Q: Which surface of the target, a DUF5615 domain-containing protein, is in play for this 94-residue minibinder?

The target sequence: MGDSEWGFFLDENVGREVATQLTQRGYHADLVIDVLEPGVADHSEILPYAREHGLIVVTKDCSDFSALPPSEHEGLILVANHAHSPVDLAAAIDTLVDTYPSRSAFRGQEEFIDDWVSH

The starting binder: SPSLEELARMSEEEFERYLERMAEESGGEADDPMDKFLAMMRILRQFALPIRFADEMEDVAAEVEVLESAESREEAERAYEEIRRMVIEIIRAA

Here is the predicted structure of the unmutated complex.
């Protein structure tokens, strides 16, 4: 019930390998580049899509996303340290999912995934 | 906004009123158990408490399932009050 409701929307700066790792762990993962037009660069199109589909945005663009009001998103995962491997990022996301009480508990929340690596 | 120490010193009544304000400020309703629960999650996240208290969060999650599936106002309110008690304990233990 709870795990099937965890879906992620990965900004292009995060990469396809992270989406592959998340999918292998049983999560739903969409890539921005696969569903929005090339050249769509900002959160004005990413956020409406994520809200419509109940998806958590995963992005390395922390400055553009970290100030958003909670009502404007269904959850945000920010990646501040760009050196994490795709496997480490997916494992950290898995740990975050296991720790949060439910998918709805993450609605409107933001987390720096860096705090979850190596846990 | 209050520090973790200030939160830990709040009475249950002070904490409840703080949650009501946070729920309203986030676009929710002050008396809605789910909106107040989400306010509690914001507090816990602010201080990185979910990862620090992962074992305790398992007990919270069991009660959140009761809250989310509640079939009456009384059931939702009882589940919410149990969640609040556990969250206060986490805050005070931190």
């Amino acid at each position: 019930m709870g795990d099937s409701e965890w879906g992620f929307f990965l900004d292009e700066n995060v990469g396809r390998e992270v989406a592959t790792q998340l999918t292998q762990r049983g999560y739903h993962a969409d890539l921005v580049i696969d569903v929005l037009e090339p050249g769509v660069a900002d959160h004005s199109e990413i956020l409406p899509y994520a809200r419509e589909h109940g998806l958590i945005v995963v992005t390395k663009d922390c400055s553009d996303f970290s100030a958003l009001p909670p009502s404007e998103h269904e959850g945000l995962i920010l990646v501040a340290n760009h050196a994490h491997s795709p496997v480490d990022l997916a494992a950290a996301i898995d740990t975050l999912v296991d720790t949060y009480p439910s998918r709805s508990a993450f609605r409107g929340q933001e987390e720096f995934i860096d705090d979850w690596v190596s846990h | 906004s209050p520090s973790l120490e200030e939160l830990a010193r709040m009475s249950e009544e002070e904490f409840e009123r703080y949650l009501e304000r946070m729920a309203e400020e986030s676009g929710g309703e002050a008396d809605d158990p789910m909106d107040k629960f989400l306010a509690m999650m914001r507090i816990l996240r602010q201080f990185a408490l979910p990862i620090r208290f992962a074992d305790e969060m398992e007990d919270v999650a069991a009660e959140v399932e009761v809250l989310e599936s509640a079939e009456s106002r009384e059931e939702a309110e009882r589940a919410y009050e149990e969640i609040r008690r556990m969250v206060i304990e986490i805050i005070r233990a931190a």

A: The patch spans helix and loop residues from T99 to R107, a strand from Q109 to E111, and the helical residues P70, S71, D115 and W116. All structures and effects on binding here are computed with a model, not measured. The starting design, our first baseline, has no reliable predicted position on the target.

Q: The first trial is A54→I, in the binder's fourth helix. What happens?

A: By the model, it is about as likely to bind as the baseline. Isoleucine adds branched hydrophobic bulk, but neither version settles on the target, and the mutation is not kept.

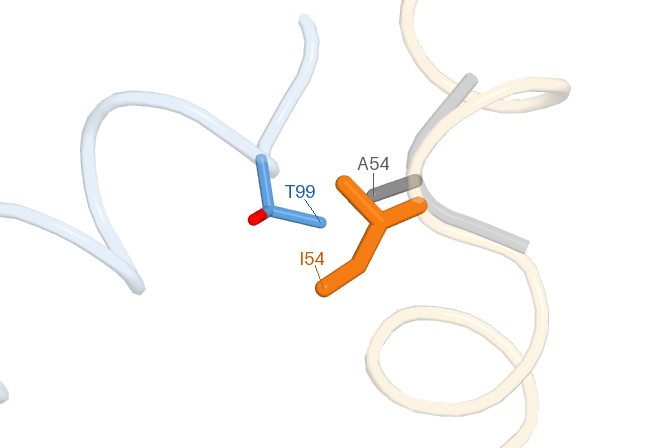
Binder A54→I, with the old side chain in gray, the new one in orange and target T99 in blue. In every panel, a dashed line is a polar contact in that particular model; only those that persist from model to model count as bonds in the text.

Q: What about I51→D, in the loop before that helix?

A: Predicted binding becomes less likely. A hydrophobic side chain gives way to a short, negatively charged one, but with neither design placed reliably, no contact explains the drop.

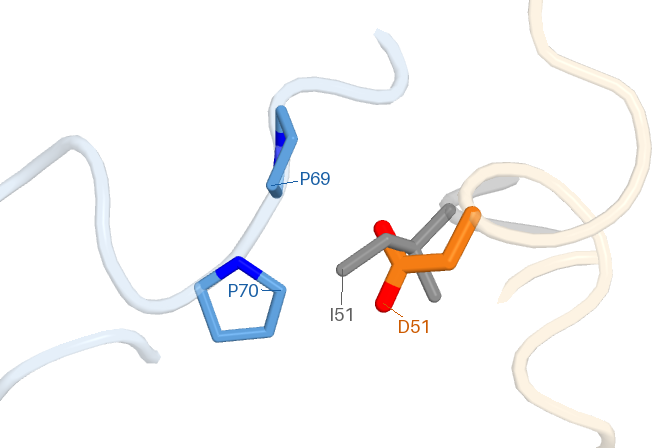
I51→D near target P69 and P70, with the old binder laid onto the new pose.

Q: And A61→F, back in the fourth helix?

A: The model finds this less likely to bind. An aromatic ring needs much more room than a methyl group, so crowding is possible, though both poses are too uncertain to show it.

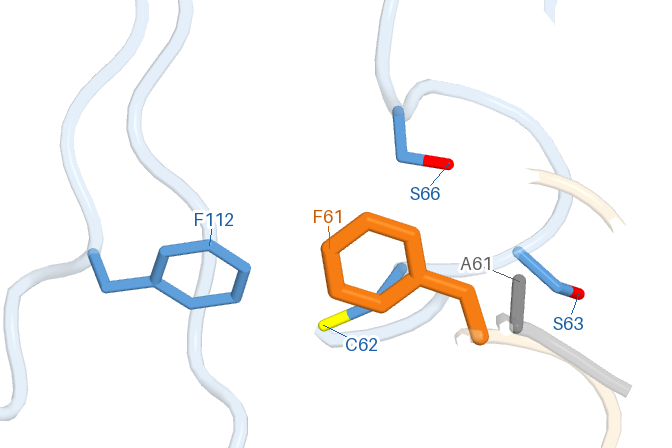
A61→F near target C62, S63, S66 and F112, with the old binder laid onto the new pose.

Q: How does L38→V do, in the binder's third helix?

A: It lowers the modelled chance of binding. Valine is still hydrophobic, but it is shorter and less suited to a helix. Neither version has dependable contacts to compare.

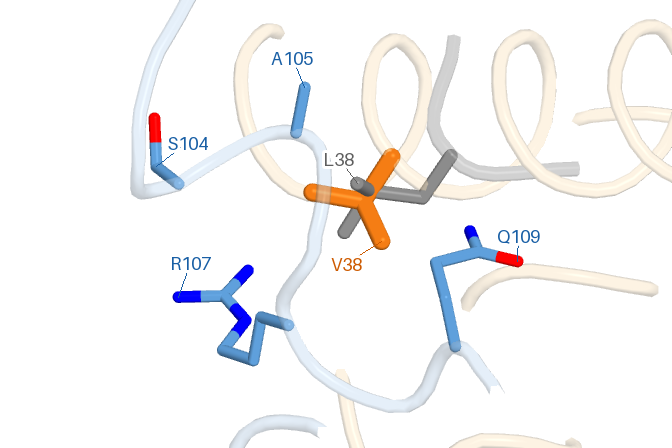
L38→V with target S104, A105, R107 and Q109.

Q: One turn along, what does M41→I do?

A: That design is also predicted to be less likely to bind. A flexible side chain becomes a stiffer, branched one, and the binder's position stays unresolved.

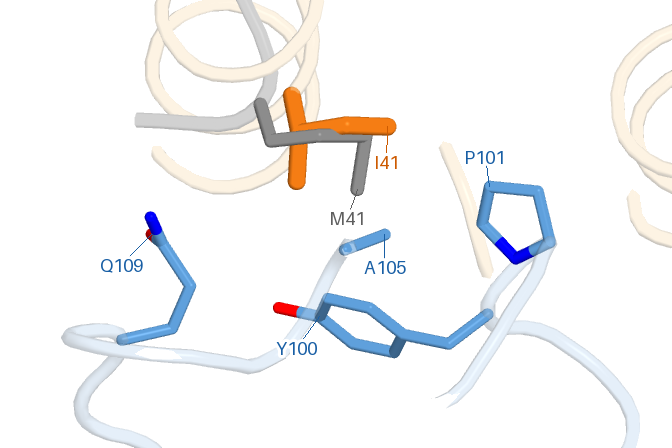
M41→I with target Y100, P101, A105 and Q109.

Q: And a larger residue there, M41→W?

A: Binding is again less likely than for the baseline, by the model. Tryptophan offers a broad, rigid surface for packing, yet no clear pose emerges.

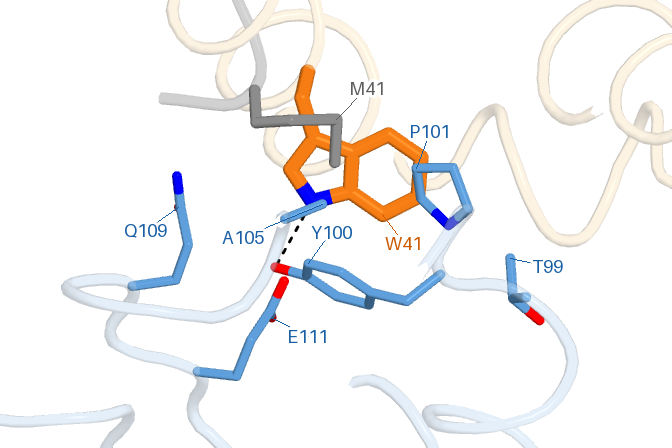
M41→W with target residues including Y100, P101, A105 and E111.

Q: What about M41→Y?

A: Tyrosine, too, makes predicted binding less likely, with no settled pose. All three replacements are less pliable than methionine, so the position may prefer a slender, adaptable chain, although that is only an inference.

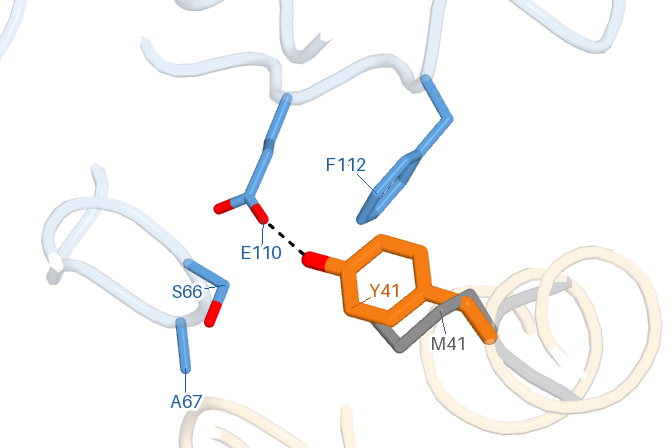
M41→Y near target S66, A67, E110 and F112, with the old binder laid onto the new pose.

Q: Returning to binder position 38, how does L38→I fare?

A: It comes out less likely to bind in the model, and there are no trustworthy contacts to say why. Isoleucine matches leucine in size but, like valine, branches next to the backbone. That shared feature may sit poorly in this helix.

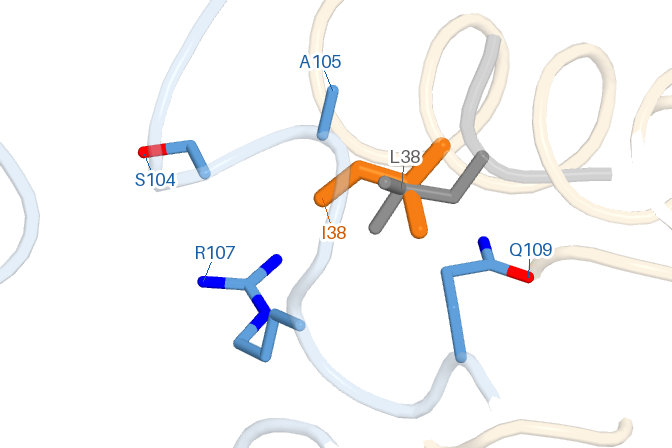
L38→I with target S104, A105, R107 and Q109.

Q: What follows from E68→Y, in the fourth helix?

A: The computed likelihood of binding falls. The mutation trades a negative charge for an aromatic ring, but placement is uncertain before and after, so the cause stays open.

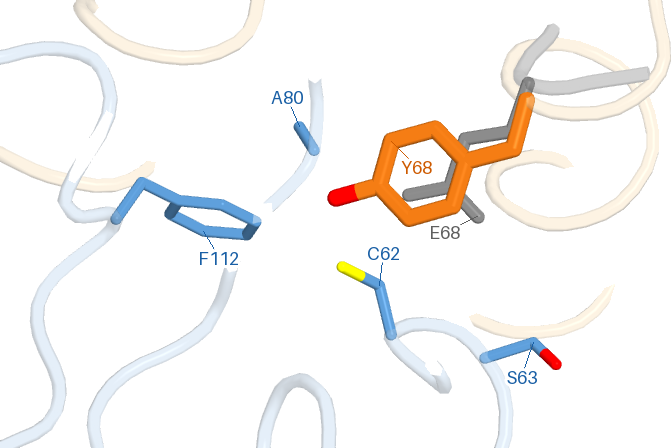
E68→Y near target C62, S63, A80 and F112, with the old binder laid onto the new pose.

Q: And F37→S, in the third helix?

A: The model judges it less likely to bind. Replacing a large hydrophobic ring with a small polar group could cost packing within the binder or against the target. The unresolved poses cannot distinguish these.

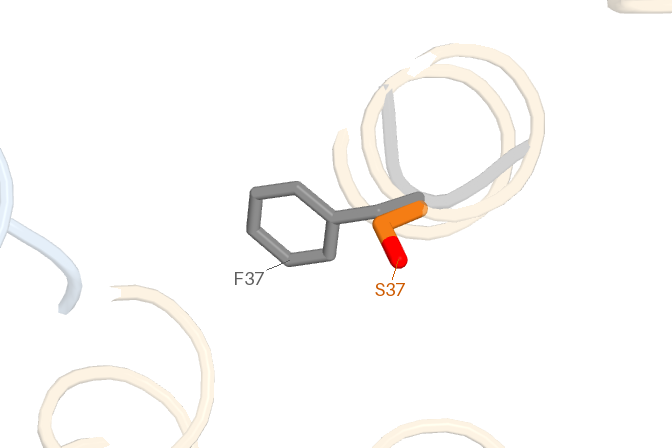
F37→S, with the old binder laid onto the new pose and no target residue close enough to draw.

Q: What does M34→T do, near the start of that helix?

A: It leaves the design less likely to bind, by the model. Threonine is shorter and more polar than methionine, and again there is no firm interface to interpret. The baseline is still the starting design.

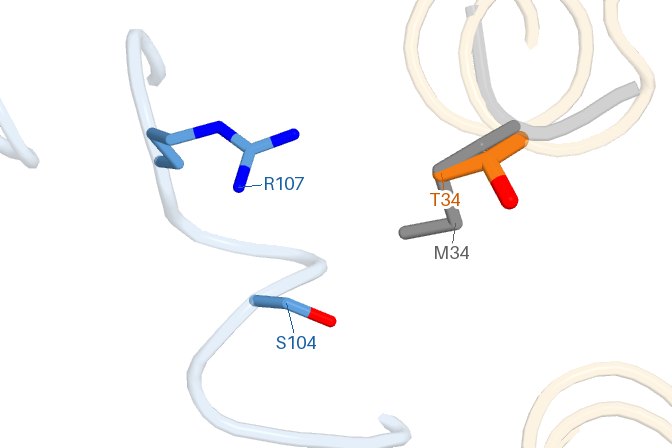
M34→T with target S104 and R107.

Q: How about R45→Q, further along the same helix?

A: This design is far more likely to bind, by the model, and becomes the baseline. With R45 there is no reliable pose. Now there is one, in which binder Q45 hydrogen-bonds to the backbone of target E110 and rests against E110 and E111.

Charge alone would seem to favor arginine beside two glutamates. A plausible reading is that fit matters more: glutamine's shorter, neutral amide can donate or accept hydrogen bonds, which suits the exposed backbone of a strand.

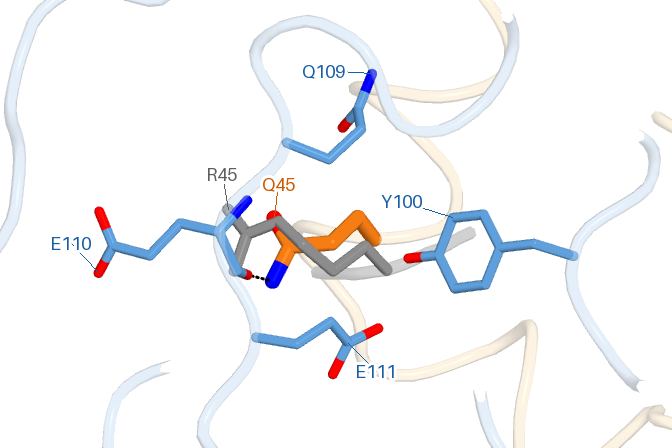
R45→Q with target Y100, Q109, E110 and E111.

Q: With Q45 in place, what does P50→I do in the following loop?

A: Predicted binding becomes more likely, and the mutation joins Q45 in the baseline. Binder P50 touches target Y100, while I50 keeps that contact and also reaches target W116. Elsewhere, binder M34 now meets target S104, and binder V60 meets target P101.

Isoleucine's hydrophobic side chain seems suited to bridging the two aromatic residues. Removing proline also frees the backbone, which might help the neighboring helices settle against the target.

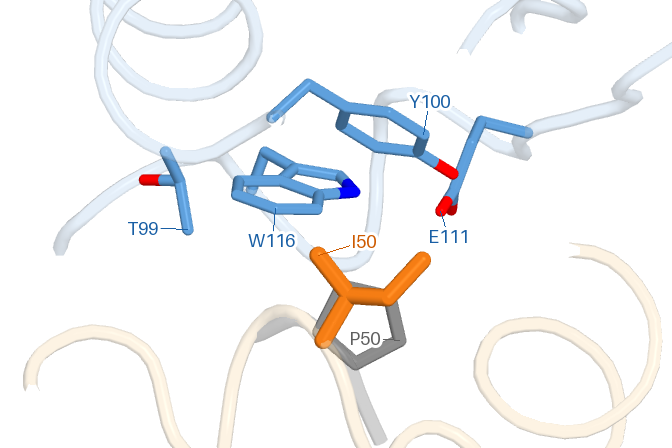
P50→I with target T99, Y100, E111 and W116.

Q: What about V66→R, in the fourth helix?

A: The modelled chance of binding is essentially unchanged, so the baseline stays. Neither valine nor arginine makes lasting contact with the target, which may be why such a different side chain is tolerated.

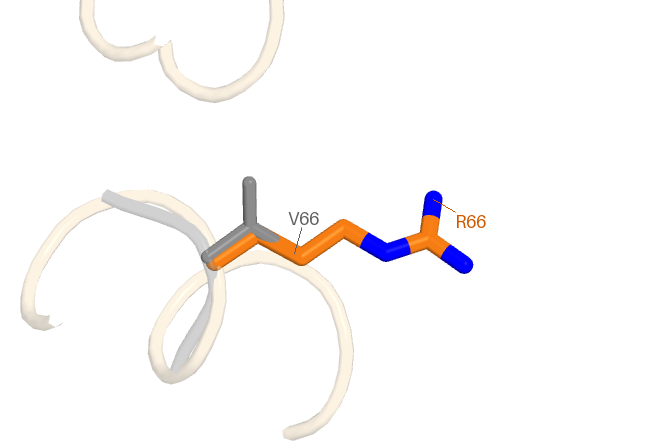
V66→R, with no target residue close enough to draw.

Q: And next door, E65→D?

A: By the model, binding is about as likely as before. The side chain shortens but keeps its charge, and neither form engages the target consistently. The baseline keeps E65.

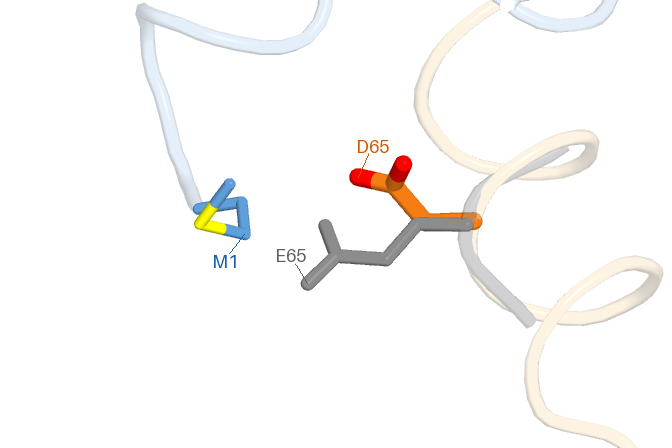
E65→D with target M1.

Q: What happens with V60→T, in the same helix?

A: The design becomes far less likely to bind in the model, so V60 stays. Valine lies against target P101, whereas the threonine variant loses a reliable pose altogether. The two residues have nearly the same shape, with a hydroxyl replacing a methyl group. This suggests that the contact with the proline ring needs a nonpolar surface, since a buried hydroxyl gives up water and may find no new partner.

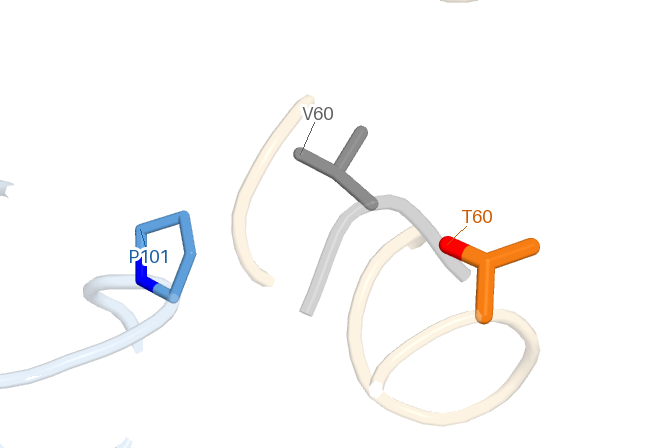
V60→T with target P101, the variant laid onto the earlier design's pose.

Q: Which design comes out best overall?

A: The one carrying R45→Q and P50→I. It has a confidently predicted interface and, by the model, is far more likely to bind than the start.

Its sequence: SPSLEELARMSEEEFERYLERMAEESGGEADDPMDKFLAMMRILQQFALIIRFADEMEDVAAEVEVLESAESREEAERAYEEIRRMVIEIIRAA

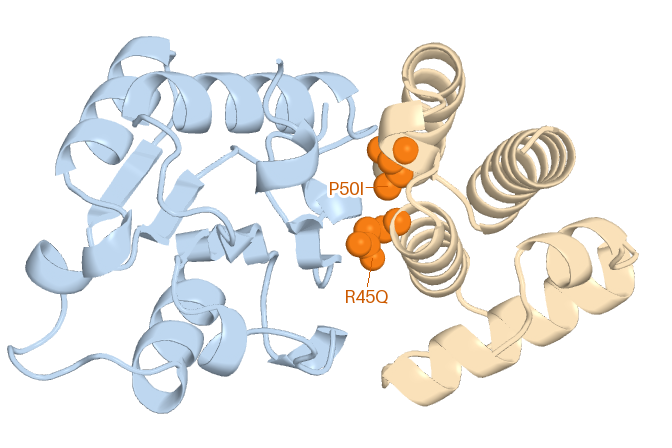
The whole final complex, with the target in pale blue, the binder in pale orange and the side chains from R45→Q and P50→I as orange spheres.

Q: So what does this target want from a binder?

A: The predictions favor a mostly hydrophobic face supported by specific hydrogen bonds. They favor glutamine at binder position 45, bonding to the target's E110 backbone, and isoleucine at 50, spanning target Y100 and W116. Binder I51 also leans on W116. Target P101 is surrounded by the binder's nonpolar M41, M57, V60, A61 and V64, while binder F37 and L38 cover target A105. Binder M34 meets target S104, binder R42 rests on target P70, and binder E68 hydrogen-bonds to target S102.

The clearest things to avoid, by the model, are arginine at 45 and polar threonine at 60. The predictions also favor keeping flexible methionines at 34 and 41, the aromatic ring at 37, leucine at 38, a hydrophobic residue at 51, a small one at 61 and glutamate at 68. Those preferences are less certain, because their alternatives appear only in designs without a settled pose. Positions 65 and 66 make no steady contact, and the mutations there offer no predicted gain.